# Reading a nanobody's interface with a redoxin domain-containing protein

The target is a redoxin domain-containing protein from Actinomycetes, possibly a single domain of it.

Target sequence: IRGLHCPVCRKQLSELDKRLTDLREAGVGRVVAVSMESAERSAQLVEQWHLDNLPVAHGLSEEAARDWGLHLSHAIKDGEPDVFNEPGMFVLDQDGTLFWSSVASMPFGRPAVDDLIAGLRFVQKHDYPARGAA

The binder is a nanobody, and each chain is numbered sequentially as shown.

Starting binder: QVQLVESGGRLVQTGGSLRLSCAASGDTSSIYGMGWFRQAPGKEREFVAAILVSLGITYYADSVAGRFTISRDNAKNTVALQMNSLKPEDTAIYYCAANKYIRPGRYYKYWGQGTQVTVSS

The predicted pose of the binder on its target:
Amino acid sequence: IRGLHCPVCRKQLSELDKRLTDLREAGVGRVVAVSMESAERSAQLVEQWHLDNLPVAHGLSEEAARDWGLHLSHAIKDGEPDVFNEPGMFVLDQDGTLFWSSVASMPFGRPAVDDLIAGLRFVQKHDYPARGAA
Amino acid sequence: QVQLVESGGRLVQTGGSLRLSCAASGDTSSIYGMGWFRQAPGKEREFVAAILVSLGITYYADSVAGRFTISRDNAKNTVALQMNSLKPEDTAIYYCAANKYIRPGRYYKYWGQGTQVTVSS
């Protein structure tokens, strides 16, 4: 996620926090949100957004964000960090290999939680393989 | 190219402990995951443990959970596998593996030569 300055991230994580049981039933054993935010701002984020169930990690390095294929942005207004990552979603298999990714350059256009859950159920039911390997 | 070299395999008694090490060299940039696999004689290679190197998130096969710990040393591009409470069924050649560039459906591409672990009764 982008960080404390992002209301779209707030909406997404608030919904995920409420849907963790649905994700577990669709085959997802662990969910974590990650940002480049400091420990202090990440704690404020968890408190202000009332993320009682969703684990939130902080301190994602610029190098790690680039290695995961995330886009980075510079601040365009005073409320933004000097540099931060744009959104990405990564679904990994039980051996740590990437199964499904969605990376955006904008705060908008993220996978809807209902679409993610429906897709995961389809994958589980049909033993659908990872795509995008070419 | 990435080269992986395992070390630390030896004979140990049931209930004993052993630490394996894997050093990565070459073009180690963009490695996102490193892991350990094992293969016993006459069996297929099976997953043991993995770590997402930049995030520190770990994965374990059910058969080793609670007994084995994977860890990373950023300064040396090294991952380690601490194996405790060893059992005869842990006897296998242990392989280090790595995956570069985050891409869906890509299995571990880089593999070491393996190190033999033997657990006697």

All structures and binding outcomes here are computed by a model; none is measured.

## The CDR3 stretch from 103 to 105

Q: In the binder's CDR3, the side chain of R103 hydrogen-bonds to the backbone of the target's A134, and P104 packs against the target's L98. Claim: the R103Y/P104M candidate and the parent, here the starting design, bind the target about equally. True or false?

A: False; the candidate is predicted to bind far worse. The model finds no dependable placement for either new residue, so the contacts can't explain the fall or separate the two mutations. The parent stays as it is.

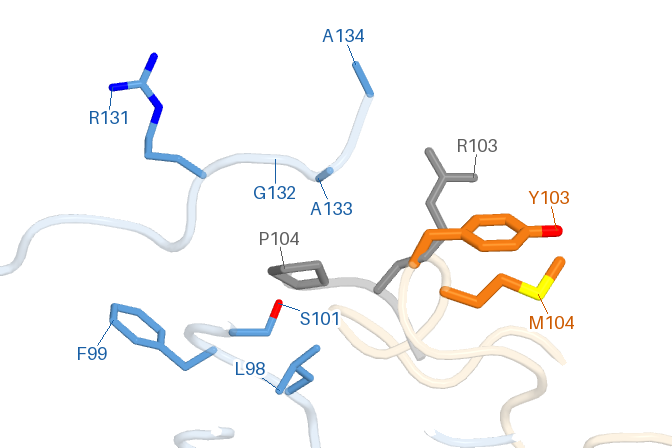
R103Y/P104M laid onto the earlier design's pose, with old side chains gray, new ones orange and target residues, including L98, G132 and A134, in blue. Throughout, dashed lines are the polar contacts of just the one model drawn; only those that persist from model to model count as bonds in the text.

Q: G105, also in CDR3, shares a backbone-to-backbone hydrogen bond with the target's L98. Thinking about G105A for the binder. Worth it?

A: Not for binding; about the same strength is predicted. A105 keeps the bond to L98. Nearby, P104 gains packing on the target's R131 while Y107 loses its packing on T97. Alanine adds only a small methyl group, which this spot can probably absorb. The parent is unchanged.

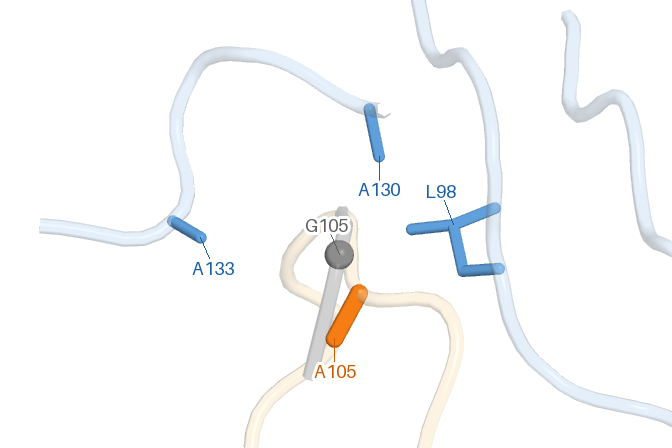
G105A beside the target's L98, A130 and A133.

## CDR2 position 59 and CDR3 position 101

Q: Y59, in CDR2, packs on the target's R30, Q94 and G96. Y101, in CDR3, has no steady target contact. Say whether Y59F/Y101F hurts or helps the binder's binding to the target.

A: Helps, by prediction. F59 keeps Q94 and G96 and trades R30 for L92, while the binder's L52 lets go of L92. F101 still makes no steady contact. Losing a polar hydroxyl may suit position 59 beside nonpolar L92, though the pair is tested only together. Both mutations carry forward into a new parent.

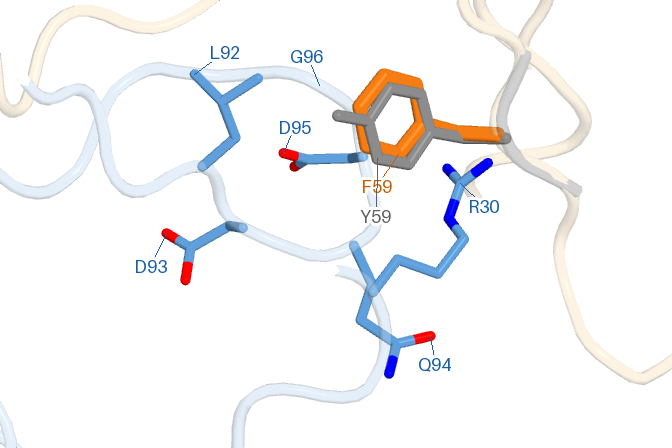
Y59F beside the target's R30, L92, Q94, D95 and G96.

## The CDR3 tyrosines and their neighbors

Q: The side chain of Y108 hydrogen-bonds to the backbone of the target's D95 and also packs on T97. Would Y108W likely compromise the hold of the binder on the target?

A: Yes, a weaker hold is predicted. W108 still packs on T97, but the bond to D95 is gone, which is the likely reason. F59 gains packing on D95 and P104 on G132, while Y107 loses T97; the gains don't appear to compensate. The parent stays.

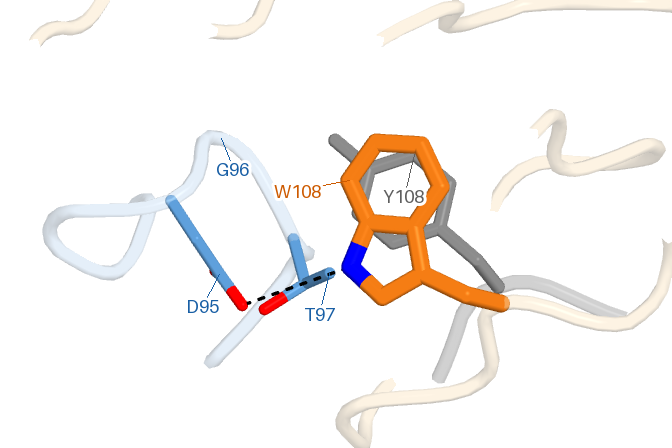
Y108W beside the target's D95, G96 and T97.

Q: Y107 packs on the target's T97, next to Y108 with its D95 bond and its own packing on T97. Classify the effect of Y107G/Y108I on interface affinity: enhancing, neutral, or detrimental?

A: Detrimental, and strongly so in the prediction. G107 only grazes T97, and I108 has no steady contact. F37, L52 and L55 pick up D95, L92 and L60 respectively, but F47 loses D95 and F59 loses L92 and Q94. Isoleucine's side chain can't form a hydrogen bond, so the lost link to D95 is a likely factor, though the share of each mutation is unknown. The parent stays.

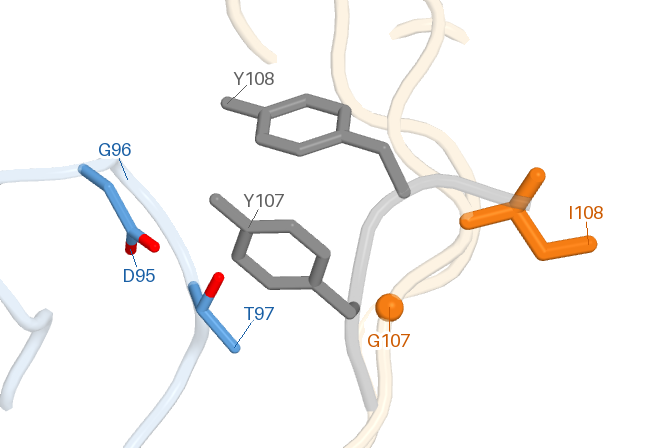
Y107G/Y108I beside the target's D95, G96 and T97.

Q: G105 still shares its backbone bond with the target's L98, and Y108 still holds D95 and T97. Claim: the G105W/Y108K variant and the parent bind the target about equally. True or false?

A: False; the variant is predicted to bind worse. The whole pose shifts. W105 merely skims G132, A133 and A134, and K108 touches nothing steadily. L52, L55 and I57 gain L92, L60 and V32, while F47, S54 and F59 lose D95, A64 and L92. Losing the tyrosine's bond to D95 may again contribute, but the tryptophan's part can't be separated. The parent stays.

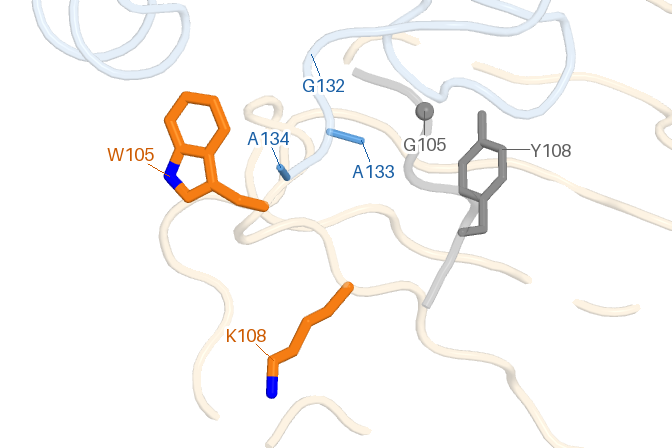
G105W/Y108K with the old binder laid onto the new pose, beside the target's G132, A133 and A134.

Q: In the parent, R103's side chain bonds to the backbone of the target's A134 and P104 packs on L98. Thinking about R103G/P104R for the binder. Worth it?

A: Probably not; binding is predicted to fall. G103 makes no steady contact. R104 packs on A133 and its side chain hydrogen-bonds to that residue's backbone. L52 gains L92 and F101 gains W68 and F90, but I102 loses W68 and L98, and Y107 loses T97. Glycine has no side chain to replace arginine's bond, which may matter here, though the two mutations arrive together. The parent stays.

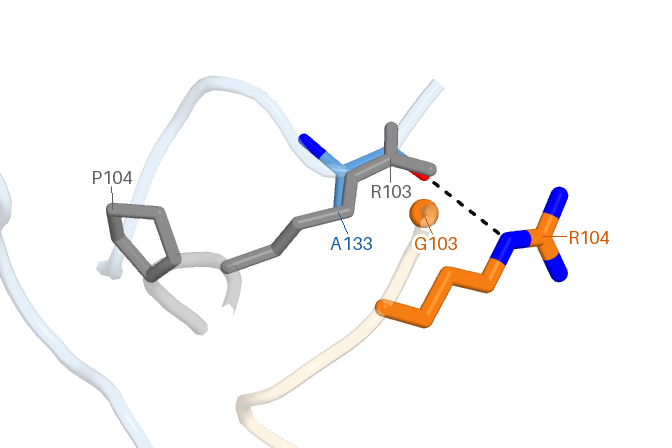
R103G/P104R with the old binder laid onto the new pose, beside the target's A133.

## CDR2 and CDR3 side by side

Q: In CDR2, L55 packs on the target's W68 and F59 on L92, Q94 and G96. Say whether L55I/F59H hurts or helps the binder's binding to the target.

A: Hurts, with a large predicted loss. I55 stays on W68, but H59 only brushes R30 and Q94. F47 gains Q94, L52 gains L92, and K76 forms a salt bridge with the target's E63, while Y107 loses T97. Histidine is more polar than phenylalanine and probably a poorer match for L92, but the isoleucine's effect isn't isolated. The parent stays.

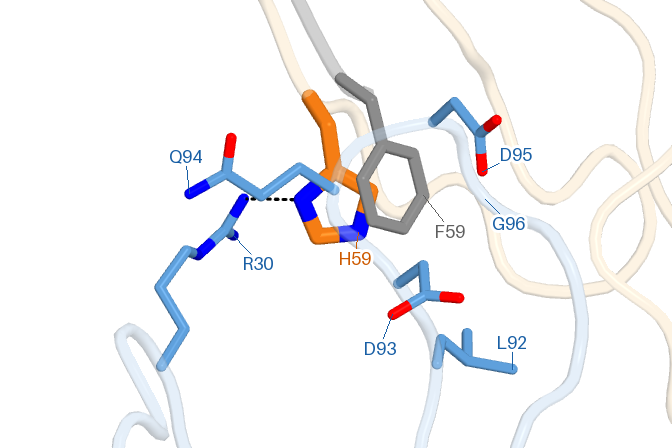
F59H beside the target's R30, L92, Q94, D95 and G96.

Q: L52, in CDR2, packs on the target's W68, while G105 keeps its backbone bond to L98. Would L52K/G105L likely compromise the hold of the binder on the target?

A: Yes, severely, according to the prediction. Neither new residue gets a trustworthy placement, so there are no contacts to interpret. Swapping a nonpolar leucine for a charged lysine near W68 is a plausible problem, but G105L could share the blame. The parent stays.

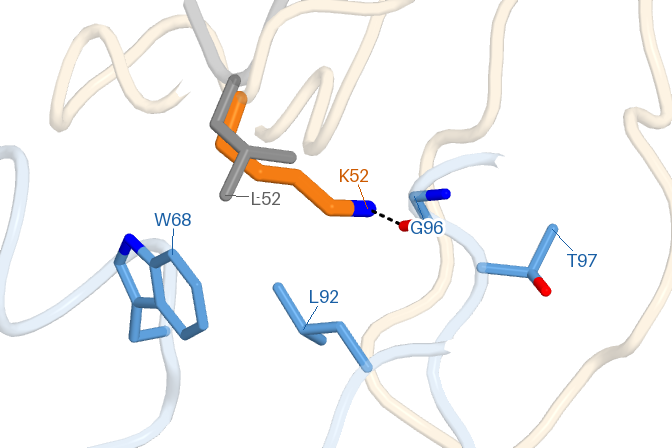
L52K beside the target's W68, L92, G96 and T97.

Q: G105 has its backbone bond to the target's L98, and Y107 packs on T97. Classify the effect of G105D/Y107H on interface affinity: enhancing, neutral, or detrimental?

A: Neutral, as predicted. D105 lightly touches L98 and A133 without the backbone bond, and H107 only grazes T97. Meanwhile R103's side chain bonds to the backbone of A133, P104 packs on G132 and R106 on A130. These gains may offset the losses, and opposing effects within the pair could also cancel. The parent stays.

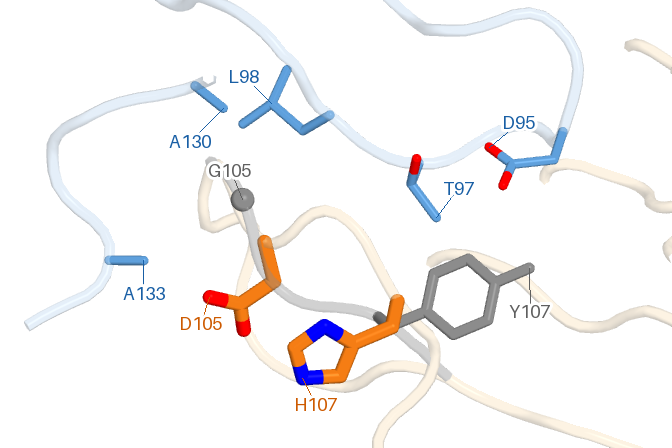
G105D/Y107H beside the target's D95, T97, L98, A130 and A133.

Q: A50, in CDR2, has only slight contact with the target's D95, and G105 shares its backbone bond with L98. Claim: the A50G/G105F variant and the parent bind the target about equally. True or false?

A: False; the variant is predicted to bind far worse. G50 has no steady contact, while F105 packs on L98. S30 gains a backbone hydrogen bond to D67, L52 gains L92, and K76 pairs with E63. Against that, I102 loses W68, P104 loses L98 and Y107 loses T97. Those losses may contribute, but the contacts don't show which mutation is responsible. The parent stays.

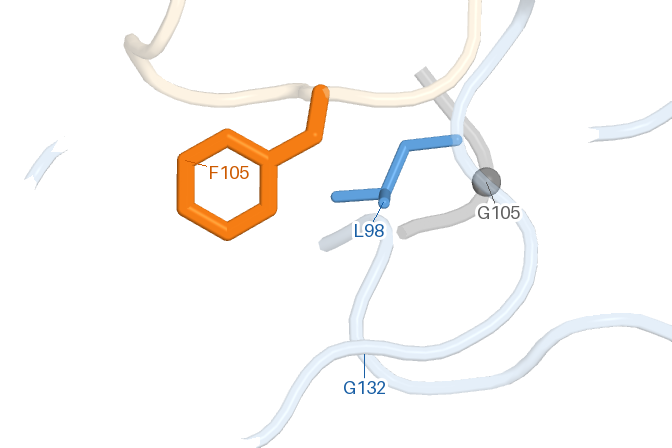
G105F with the old binder laid onto the new pose, beside the target's L98 and G132.

Q: L55 packs on the target's W68, and Y107 on T97. Thinking about L55S/Y107W for the binder. Worth it?

A: Probably not; a steep fall in binding is predicted. S55 still packs on W68, but W107 just brushes T97. Serine is smaller and more polar than leucine, so it probably offers W68 less nonpolar surface. How much the tryptophan adds to the loss is unknown. The parent stays.

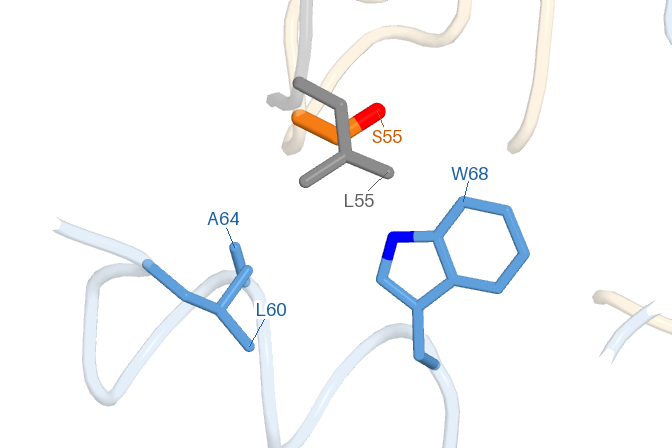
L55S beside the target's L60, A64 and W68.

## CDR1 position 33 and CDR2 position 50

Q: G33, in CDR1, makes no steady contact with the target. Say whether G33L hurts or helps the binder's binding to the target.

A: Helps, by prediction. L33 packs on the target's G96 and T97. L52 also gains L92, and P104 gains R131 and G132, while Y107 loses T97. A nonpolar side chain now fills a role that glycine, having none, can't play. This mutation is tested alone, so the predicted gain is its own, and it carries forward into the new parent.

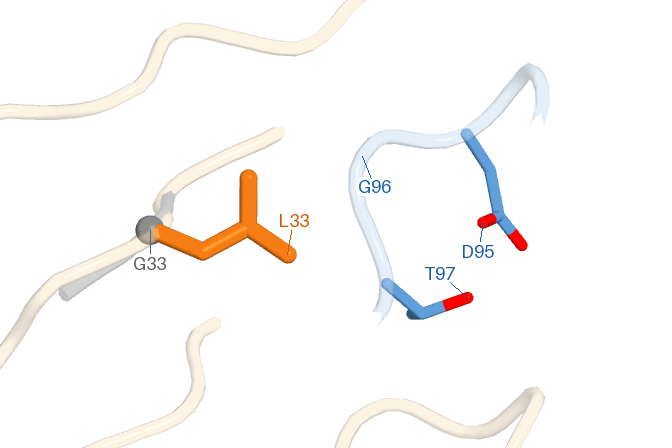
G33L beside the target's D95, G96 and T97.

Q: A50 lightly touches the target's D95. Would A50L likely compromise the hold of the binder on the target?

A: Yes, badly, in the prediction. L50 does pack on D95, and F59 gains R30. But F59 loses G96, P104 loses R131 and R106 loses D93. A larger, nonpolar side chain is probably a poor partner for a charged aspartate, so a new contact isn't automatically a useful one. The parent stays.

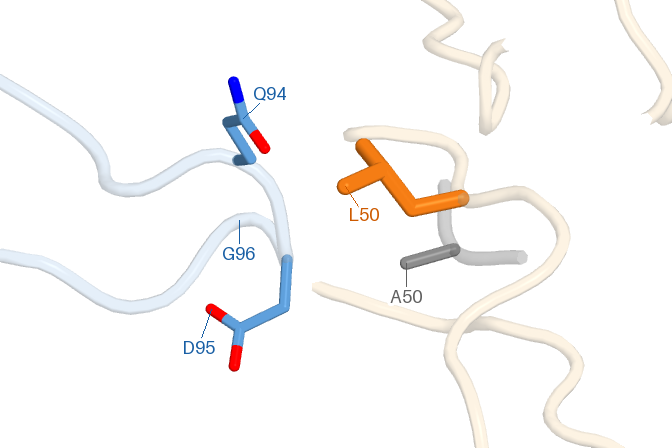
A50L beside the target's Q94, D95 and G96.

## CDR2 and CDR3 in the current parent

Q: T58, in CDR2, makes a backbone hydrogen bond to the target's R30, and R103's side chain bonds to the backbones of A133 and A134. Classify the effect of T58E/R103H on interface affinity: enhancing, neutral, or detrimental?

A: Neutral, by prediction. E58 keeps the bond to R30, which comes from the binder's backbone rather than the side chain. H103 packs on A133 without a hydrogen bond, but R106's side chain now bonds to the backbones of A133 and A134, perhaps covering for it. I102 loses F90, P104 loses R131 and R106 loses D93. The parent stays.

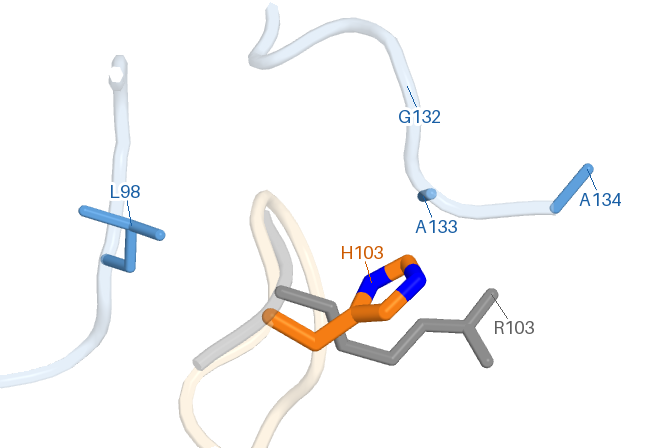
R103H beside the target's L98, G132, A133 and A134.

Q: The binder's N99, in CDR3, barely meets the target's T97, and G105 shares a backbone bond with L98. Claim: the N99L/G105M variant and the parent bind the target about equally. True or false?

A: False; the variant is predicted to bind better. L99 packs on T97, and M105 gives up the backbone bond but packs on the target's L98, F99, S101 and G132. Y32's side chain bonds to the backbone of L98, L55 swaps W68 for V34, and F59 gains D95, while I102 loses W68 and F90. Added nonpolar surface is the likely reason, with the split between the mutations unknown. Both carry forward into the new parent.

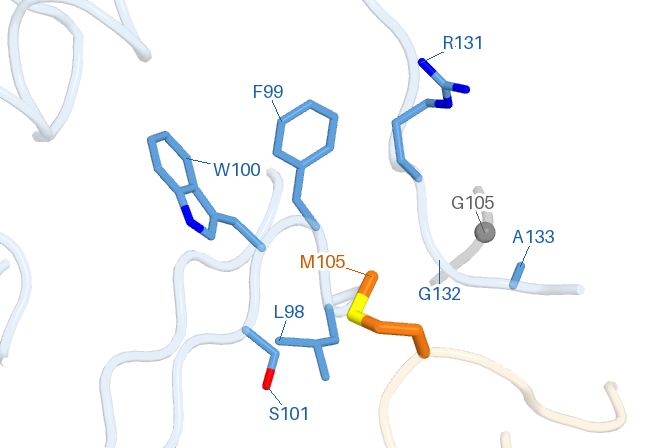
G105M with the old binder laid onto the new pose, beside the target's L98, F99, S101 and G132.

Q: L52 packs on the target's W68 and L92. Thinking about L52F for the binder. Worth it?

A: Probably not; binding is predicted to fall far. F52 packs on the same two residues. Y32's side chain bonds to the backbone of G96, F37 gains D95 and Y107 gains T97, but L33 loses T97 and F59 loses L92 and Q94. The bulkier ring may disturb its neighbors, since its own contacts don't explain the loss. The parent stays.

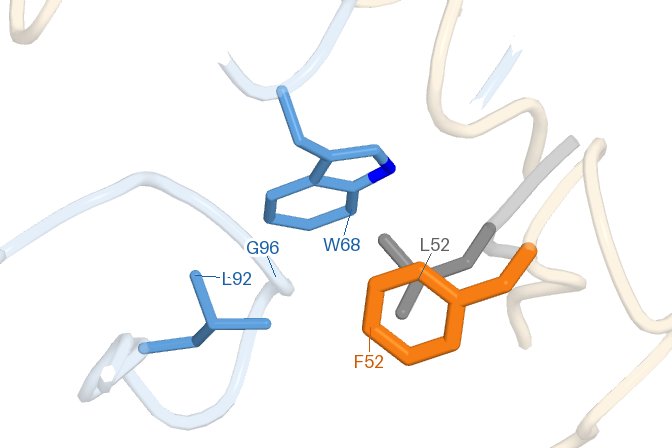
L52F beside the target's W68, L92 and G96.

Q: F101, in CDR3, now packs on the target's D67, W68 and L98, while Y107 only grazes T97. Say whether F101L/Y107F hurts or helps the binder's binding to the target.

A: Hurts, by prediction. L101 keeps only W68, and F107 has no steady contact. P104 loses W68, and M105 gains W100 but loses S101. The smaller leucine probably covers less of the target than phenylalanine does, though Y107F may play a part. The parent stays.

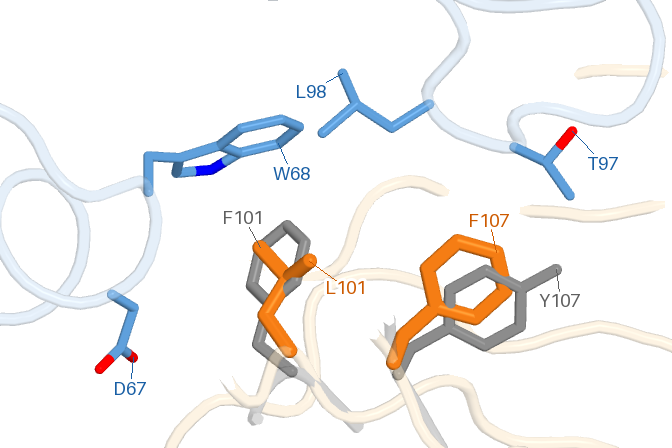
F101L/Y107F beside the target's D67, W68, T97 and L98.

## The whole interface

The best design overall is the parent that N99L/G105M produces, which also carries Y59F/Y101F and G33L. It is predicted to bind far better than the starting design.

Final binder: QVQLVESGGRLVQTGGSLRLSCAASGDTSSIYLMGWFRQAPGKEREFVAAILVSLGITFYADSVAGRFTISRDNAKNTVALQMNSLKPEDTAIYYCAALKFIRPMRYYKYWGQGTQVTVSS

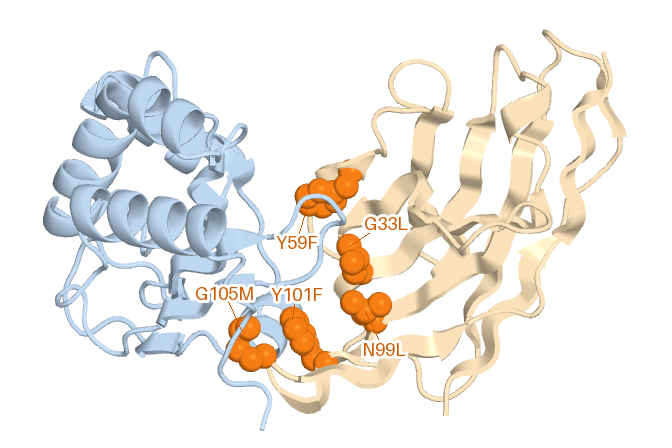
The whole final complex, with the target pale blue, the binder pale orange and the side chains that differ from the start as orange spheres.

## What this target wants from a binder

The predictions favor a mostly nonpolar surface with a few well-placed hydrogen bonds. Leucine at 33 reaches G96 and T97, and its benefit is isolated. Leucine at 52 covers W68 and L92; phenylalanine alone is predicted to cost much there, and lysine fails in a pair. Phenylalanine at 59 spans R30 to G96, and histidine there belongs to a losing pair. Position 50 favors a small alanine: leucine alone does badly, and glycine is tested only alongside another mutation.

In CDR3, tyrosine at 108 is worth keeping for its bond to D95. Tryptophan alone weakens the prediction, and both pairs that replace this tyrosine do too. Phenylalanine at 101 and leucine at 99 look favorable, but only from paired mutations. Position 105 accepts alanine, and methionine belongs to a winning pair, while tryptophan, leucine and phenylalanine all appear in losing ones. So nonpolar character alone isn't enough there.

Some advice stays tentative. Leucine at 55 seems preferable to serine or isoleucine, and arginine at 103 to tyrosine or glycine, but none of these is tested alone. Histidine at 103 is tolerated alongside T58E, perhaps because R106 can reach the same backbone. Above all, the predictions warn against charge near W68, bulk at 50 or 52, and losing the bond to D95.